Target, an Enterococcus HTH MarR-type domain-containing protein: MSKKERRLADWLALSQLLASVDSCLEEQLKSEAGLALNEFYVLYFLSVEGAKKMRLQQLQEKMPLSQSALSRLIGRMEDKRCGVIKRHICTDDKRGIYISVTDKGLEKVAAAEQVVDKVLREVFEQQPILAGFYKSKG

Starting design, an 82-residue minibinder: DEEEEEEEEQLRRLLKRIERMFDRFARLDENGEPFNPLEVIIFLRKLAYFRRESQGRNSDLVEEFERILDDLFDAFIYRRRR

Folding the sequences together gives this model.
Amino acid sequence: MSKKERRLADWLALSQLLASVDSCLEEQLKSEAGLALNEFYVLYFLSVEGAKKMRLQQLQEKMPLSQSALSRLIGRMEDKRCGVIKRHICTDDKRGIYISVTDKGLEKVAAAEQVVDKVLREVFEQQPILAGFYKSKG
Amino acid sequence: DEEEEEEEEQLRRLLKRIERMFDRFARLDENGEPFNPLEVIIFLRKLAYFRRESQGRNSDLVEEFERILDDLFDAFIYRRRR
């Protein structure tokens, strides 16, 4: 098997593993935290931002979604019974659209992070292809 | 053509972000610092997204991505050869 063929096979295996991880996270987040996976990522990125808000464009750069897909997701998260984020225009930047996380959103992401940590710990411990990315130093 | 140039620019920005994320992991590895599993998954998701969005597009960007992927596998998947 050539190096190129080996690299492709390994990428395909990694891609299949990633899809499996996404499916597991989606199921566990819905069951235990009431969140879809991409909703978790929105809340997560906002929660680790010092100001608890960022421009919509900055959030899009962190998400592996098209701009249109992200806009639809943000609308669902803001508008309905979730109440976990807000979209607003900053008074200091009249052209800017900012997304902020609410206190309810922060509570949800904190609970969801525990679910994600459990799933990922098991995945990284059990998957040889990920061994190079995972070794606790502490 | 203008639409194609916009799509190309978006892919170039995405690739640049992928390079920065890879460089960050490389620095952590050189320093012996642990990786955050969630950040690894986020990185891998972005790689998969780039490959999906670049399918059948500019070969220069695809070639650059393939070099990054080779470096990633050499650094983190195959390094157990030691």

The site is largely helical. In the starting design, binder helix 2 lies against a hydrophobic surface that includes target L14, L18, Y41, L120 and F124, while helix 3 reaches target R7, D10 and I129. Both helices touch target W11 and F133. Every structure described here, and every gain, loss or tie, is a computational estimate rather than a measurement.

## Round 1: Y49F

Consider Y49F, which is predicted to leave binding alone. In helix 2, phenylalanine keeps tyrosine's packing on target loop residues P64 and L65 but cannot hydrogen-bond to the S66 backbone. That bond seems dispensable. The starting design remains the current lead.

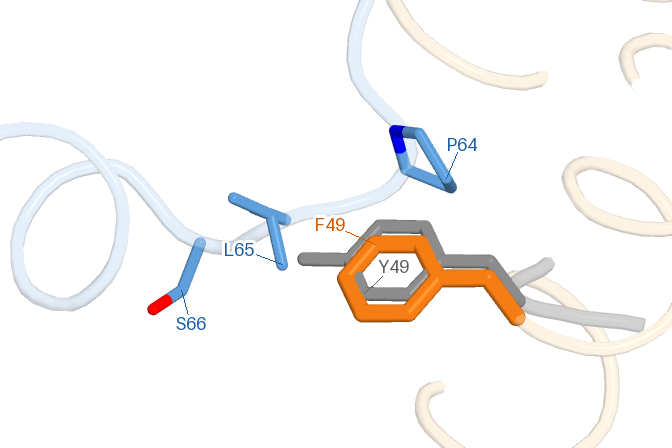
Y49F beside target P64, L65 and S66, with the old side chain gray, the new one orange and target residues blue. In every panel, a dashed line is a polar contact in that particular model; the text follows the consensus of the predictions, so the two can differ.

## Round 2: L47I

The L47I variant, set against the current lead, is an equivalent binder in the model. Either isomer rests on target W11 from helix 2. Helix 3 loses some contacts with target R7 and F133 at no apparent cost. The lead stands.

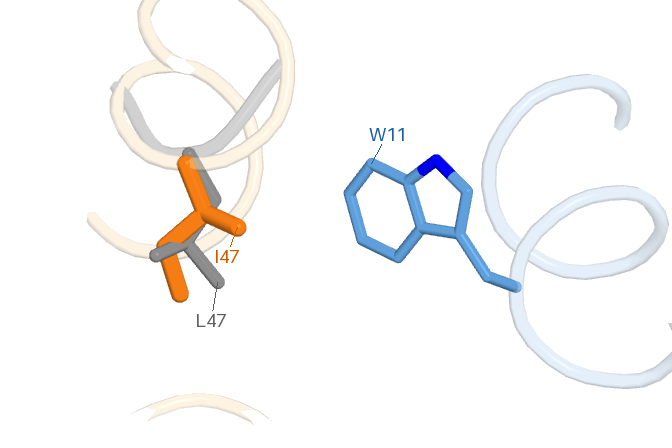
L47I next to target W11.

## Round 3: L47V

The binder is altered by L47V, and its predicted grip stays as it was. Valine still reaches target W11, suggesting that a shorter aliphatic side chain can do leucine's job. The lead is unchanged.

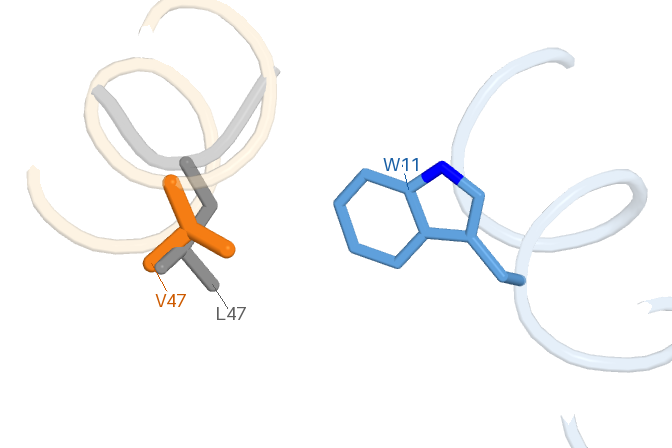
L47V and target W11.

## Round 4: P37L

Consider P37L, which has little computed effect on binding. Early in helix 2, proline sits against target L120 and F124; leucine touches these and also R121 and Y134. The wider contact brings no evident benefit, and proline stays.

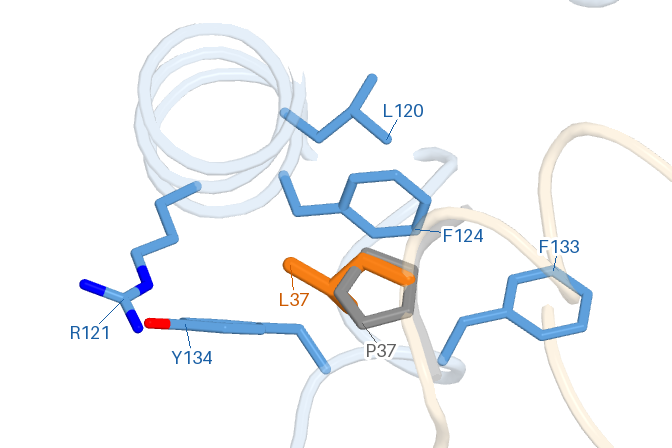
P37L among target L120, R121, F124, F133 and Y134.

## Round 5: V40L

Compared with the current lead, V40L is a weaker predicted binder. Both side chains meet target F124 and F133 from helix 2, so the contacts do not explain the loss. Leucine may be too bulky beside these rings. Valine is retained.

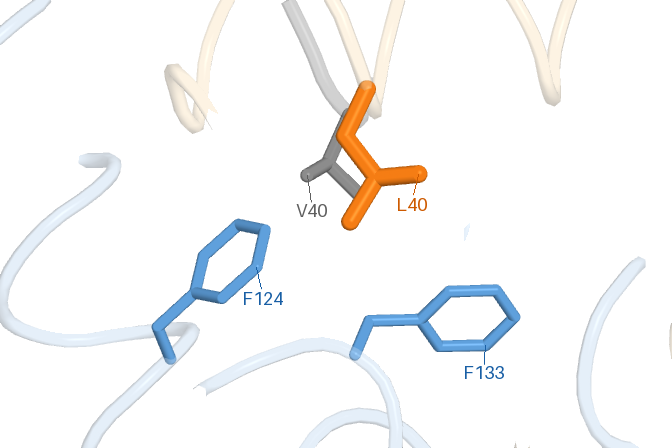
V40L against target F124 and F133.

## Round 6: R17H

With R17H, the binder's modelled grip is about the same. This helix 1 arginine lies near the like charge of target K62, whereas histidine packs against K62 and hydrogen-bonds to the E61 backbone. Elsewhere, binder E66 takes over from D74 in pairing with target R7. The replacement is not adopted.

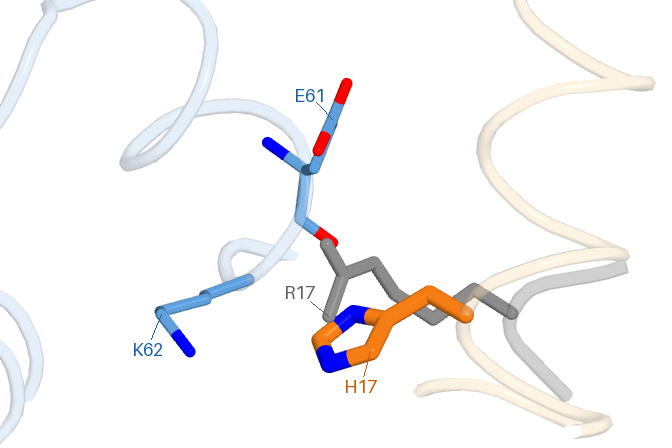
R17H near target E61 and K62.

## Round 7: F76Y

Consider F76Y, which is expected to leave binding much as it is. The helix 3 ring stays on target F133, and tyrosine also touches G132. The added hydroxyl appears tolerated, but the lead keeps phenylalanine.

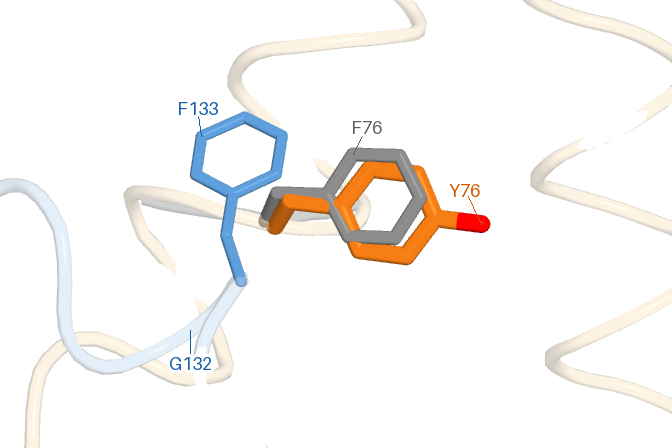
F76Y beside target G132 and F133.

## Round 8: I41L

The I41L variant is predicted to bind more weakly than the current lead. From helix 2, isoleucine covers target L120 and F124; leucine keeps L120 but trades F124 for V21. Binder I42 also leaves target Y44. Since the isomers are the same size, shape probably matters. Isoleucine stays.

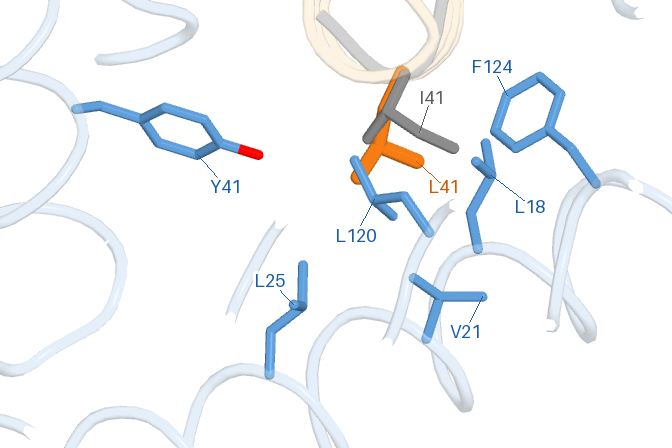
I41L amid target V21, L120, F124 and their neighbours.

## Round 9: A48L

The binder receives A48L, and its computed hold is essentially unchanged. Alanine, in helix 2, touches target W11, while leucine extends to S15 and L18 as well. Binder I77 meanwhile loses target F133, which may offset the extra packing. The lead stands.

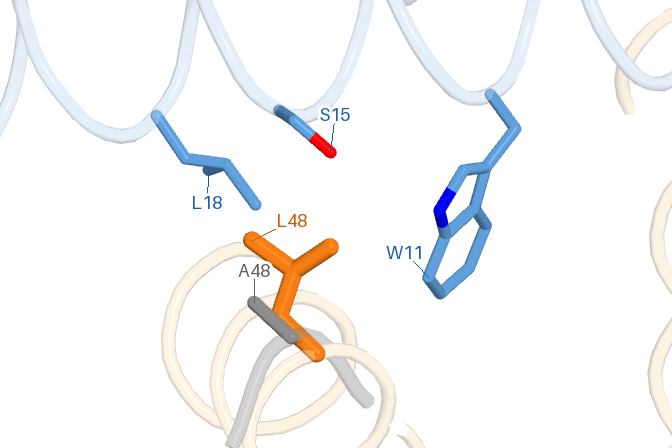
A48L with target W11, S15 and L18.

## Round 10: R45N

Consider R45N, which is predicted to improve binding. This helix 2 arginine forms a salt bridge with target D22, hydrogen-bonds to N38 and lies against Y41. Asparagine simply hydrogen-bonds to D22. The contacts alone do not explain the gain, but a short, neutral side chain may be cheaper to bury and hold still than a long, charged one. This variant becomes the current lead.

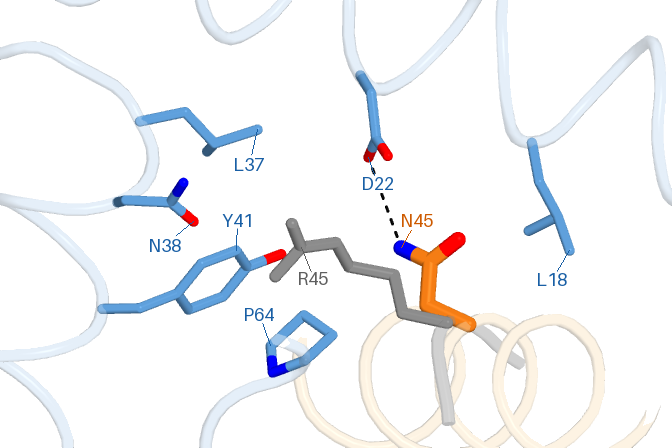
R45N with target D22, N38, Y41 and nearby residues.

## Round 11: L38V

Set against the new lead, L38V is a weaker binder in the model. Leucine reaches from helix 2 into a cluster of target F40, Y41, Y44, V116 and L120, of which valine retains only Y44. It is probably too short to fill the space, and new hydrogen bonds elsewhere do not compensate. Leucine is kept.

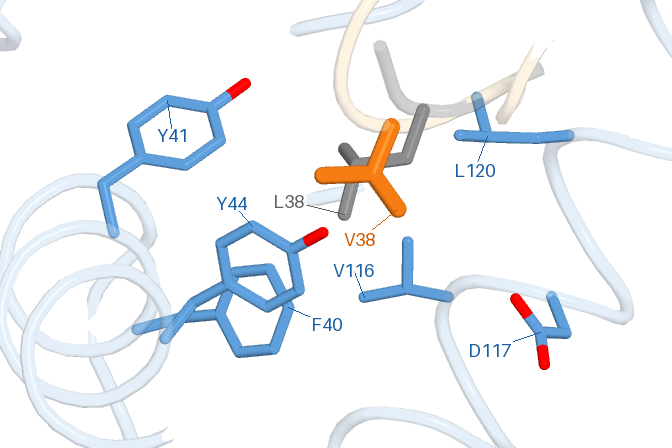
L38V facing target F40, Y41, Y44, V116 and L120.

## Round 12: R79K

The replacement R79K leaves the predicted grip as it was. In the current lead, this helix 3 arginine sits near the like-charged target K135, while lysine finds no lasting partner. Neither seems to contribute much, and arginine stays.

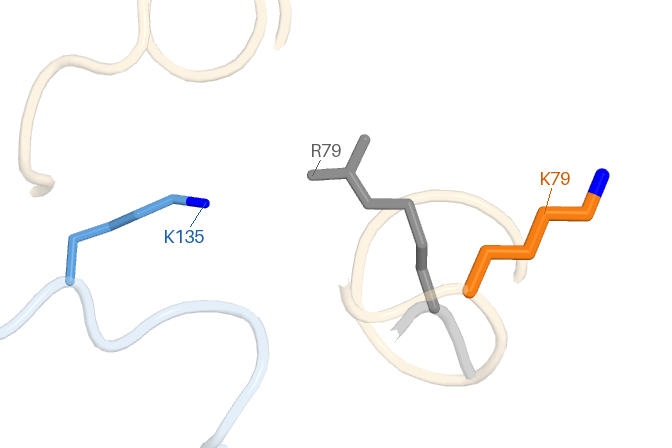
R79K and target K135.

## Round 13: R81Q

Consider R81Q, which makes little difference to computed binding. At the end of helix 3, arginine has no consistent contact, and glutamine only grazes target R6, P128 and I129. The position appears peripheral, and the lead is unchanged.

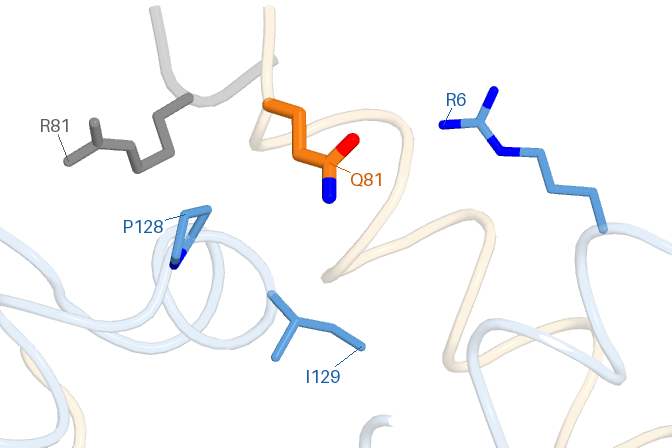
R81Q near target R6, P128 and I129, with the old binder overlaid on the new pose.

## Round 14: R17T

The R17T variant is expected to bind about as well as the current lead. In that lead, arginine forms a salt bridge with target E61, which threonine merely brushes. With histidine also neutral earlier, this position seems to matter little. Arginine remains.

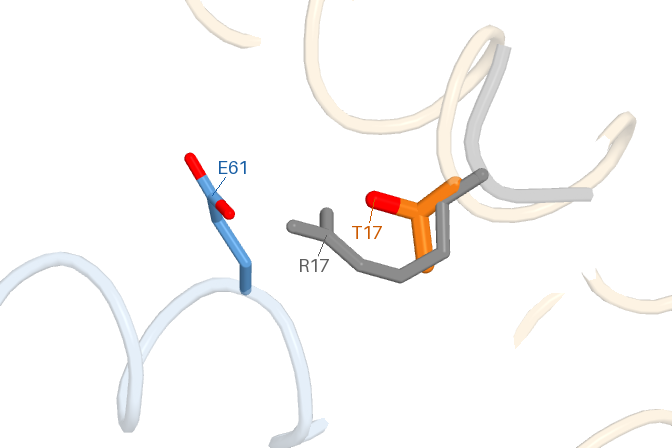
R17T beside target E61.

## Round 15: Y49W

The binder is altered by Y49W, and its modelled hold is maintained. Tyrosine now rests on target P64, and tryptophan adds M63. This loop apparently accepts phenylalanine, tyrosine and tryptophan alike. The lead keeps tyrosine.

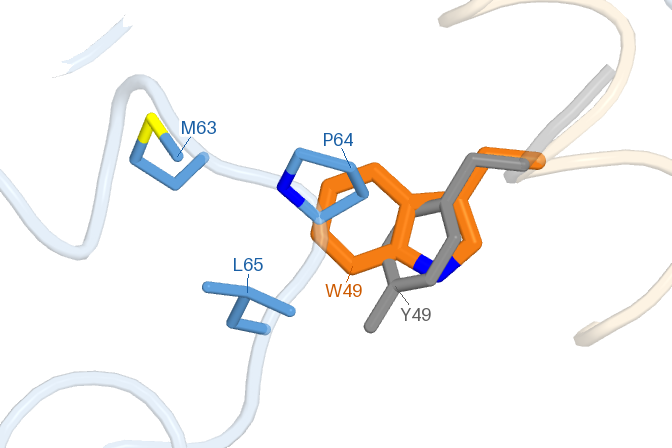
Y49W along target M63, P64 and L65.

## Round 16: L44Y

Consider L44Y, which is predicted to worsen binding sharply. Leucine, in helix 2, nestles against target L14 and L18; tyrosine keeps both and adds F133. The likely trouble is forcing a large ring and a polar hydroxyl into a hydrophobic space, though size and polarity cannot be separated here. Leucine stays.

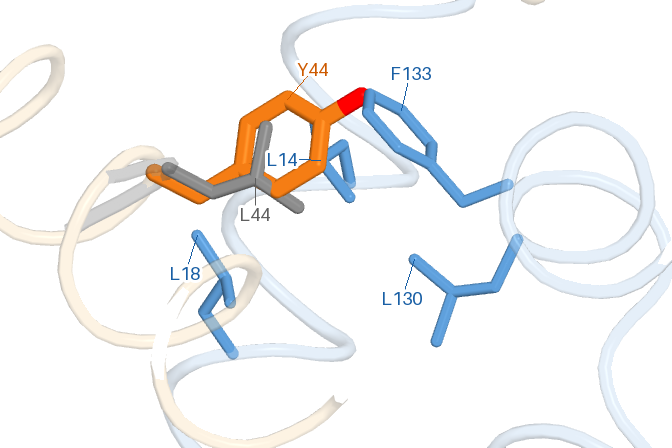
L44Y among target L14, L18, L130 and F133.

## Round 17: I41A

Relative to the current lead, I41A is a weaker predicted binder. Alanine touches target L120 but loses F124, and binder P37 and L38 lose F124 and V116, respectively. Both replacements at position 41 give up F124, suggesting that isoleucine's fit against this ring matters. The lead stands.

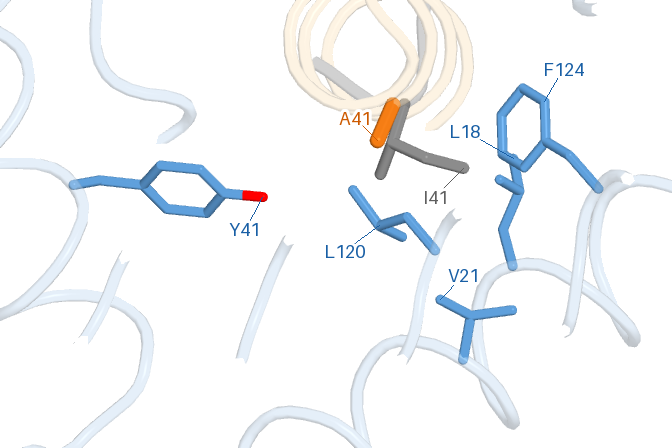
I41A with target L120, F124 and their neighbours.

## Round 18: L47M

With L47M, the computed grip holds steady. Methionine makes only glancing contact with target W11, where leucine packs against it, so aliphatic contact here seems to count for little. The replacement is not carried forward.

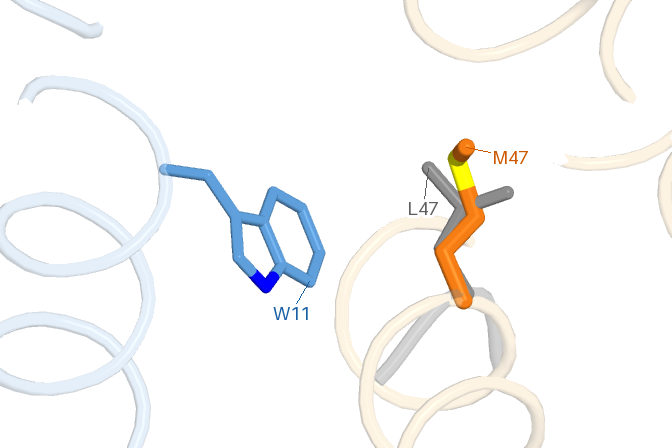
L47M near target W11.

## Round 19: L47F

Consider L47F, which is predicted to strengthen binding. Like leucine, phenylalanine lies against target W11. Since isoleucine, valine and methionine were all neutral, a broad aromatic face may suit the tryptophan better. Binder L44 also gains target F133, and R79 hydrogen-bonds to the target G132 backbone, so the benefit may be partly indirect. This variant becomes the current lead.

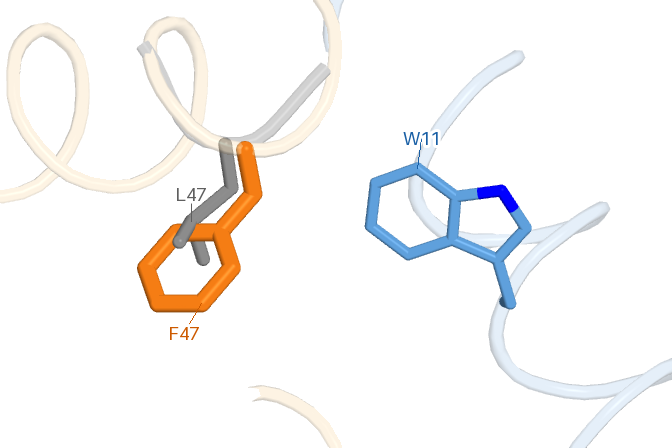
L47F against target W11.

## The resulting design

The best design overall carries R45N and L47F. It is predicted to bind better than the starting design, with a confidently modelled interface.

Final sequence: DEEEEEEEEQLRRLLKRIERMFDRFARLDENGEPFNPLEVIIFLNKFAYFRRESQGRNSDLVEEFERILDDLFDAFIYRRRR

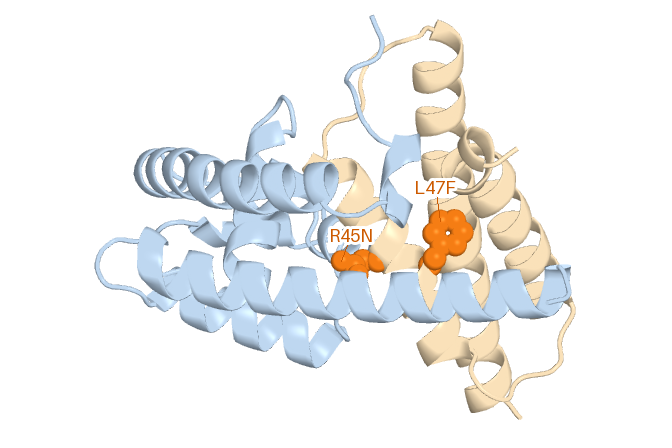
The final complex, with the target pale blue, the binder pale orange and the side chains that differ from the start as orange spheres.

The predictions favor a closely fitted hydrophobic face on binder helix 2: leucine at 38 for the cluster around target Y41 and L120, valine at 40 against F124 and F133, isoleucine at 41 against L120 and F124, and leucine at 44 against L14 and L18. They also favor asparagine at binder position 45, facing target D22, and phenylalanine at 47, on W11.

Helix 3 supplies further contacts, largely untested here, with binder F73 on target W11 and binder D70 and D74 paired with target R7. Binder positions 17, 37, 48, 49, 76, 79 and 81 tolerate the replacements tried without predicted gain. The calculations argue against shortening binder L38 or I41, putting leucine at 40 or 41 and, above all, placing tyrosine at 44.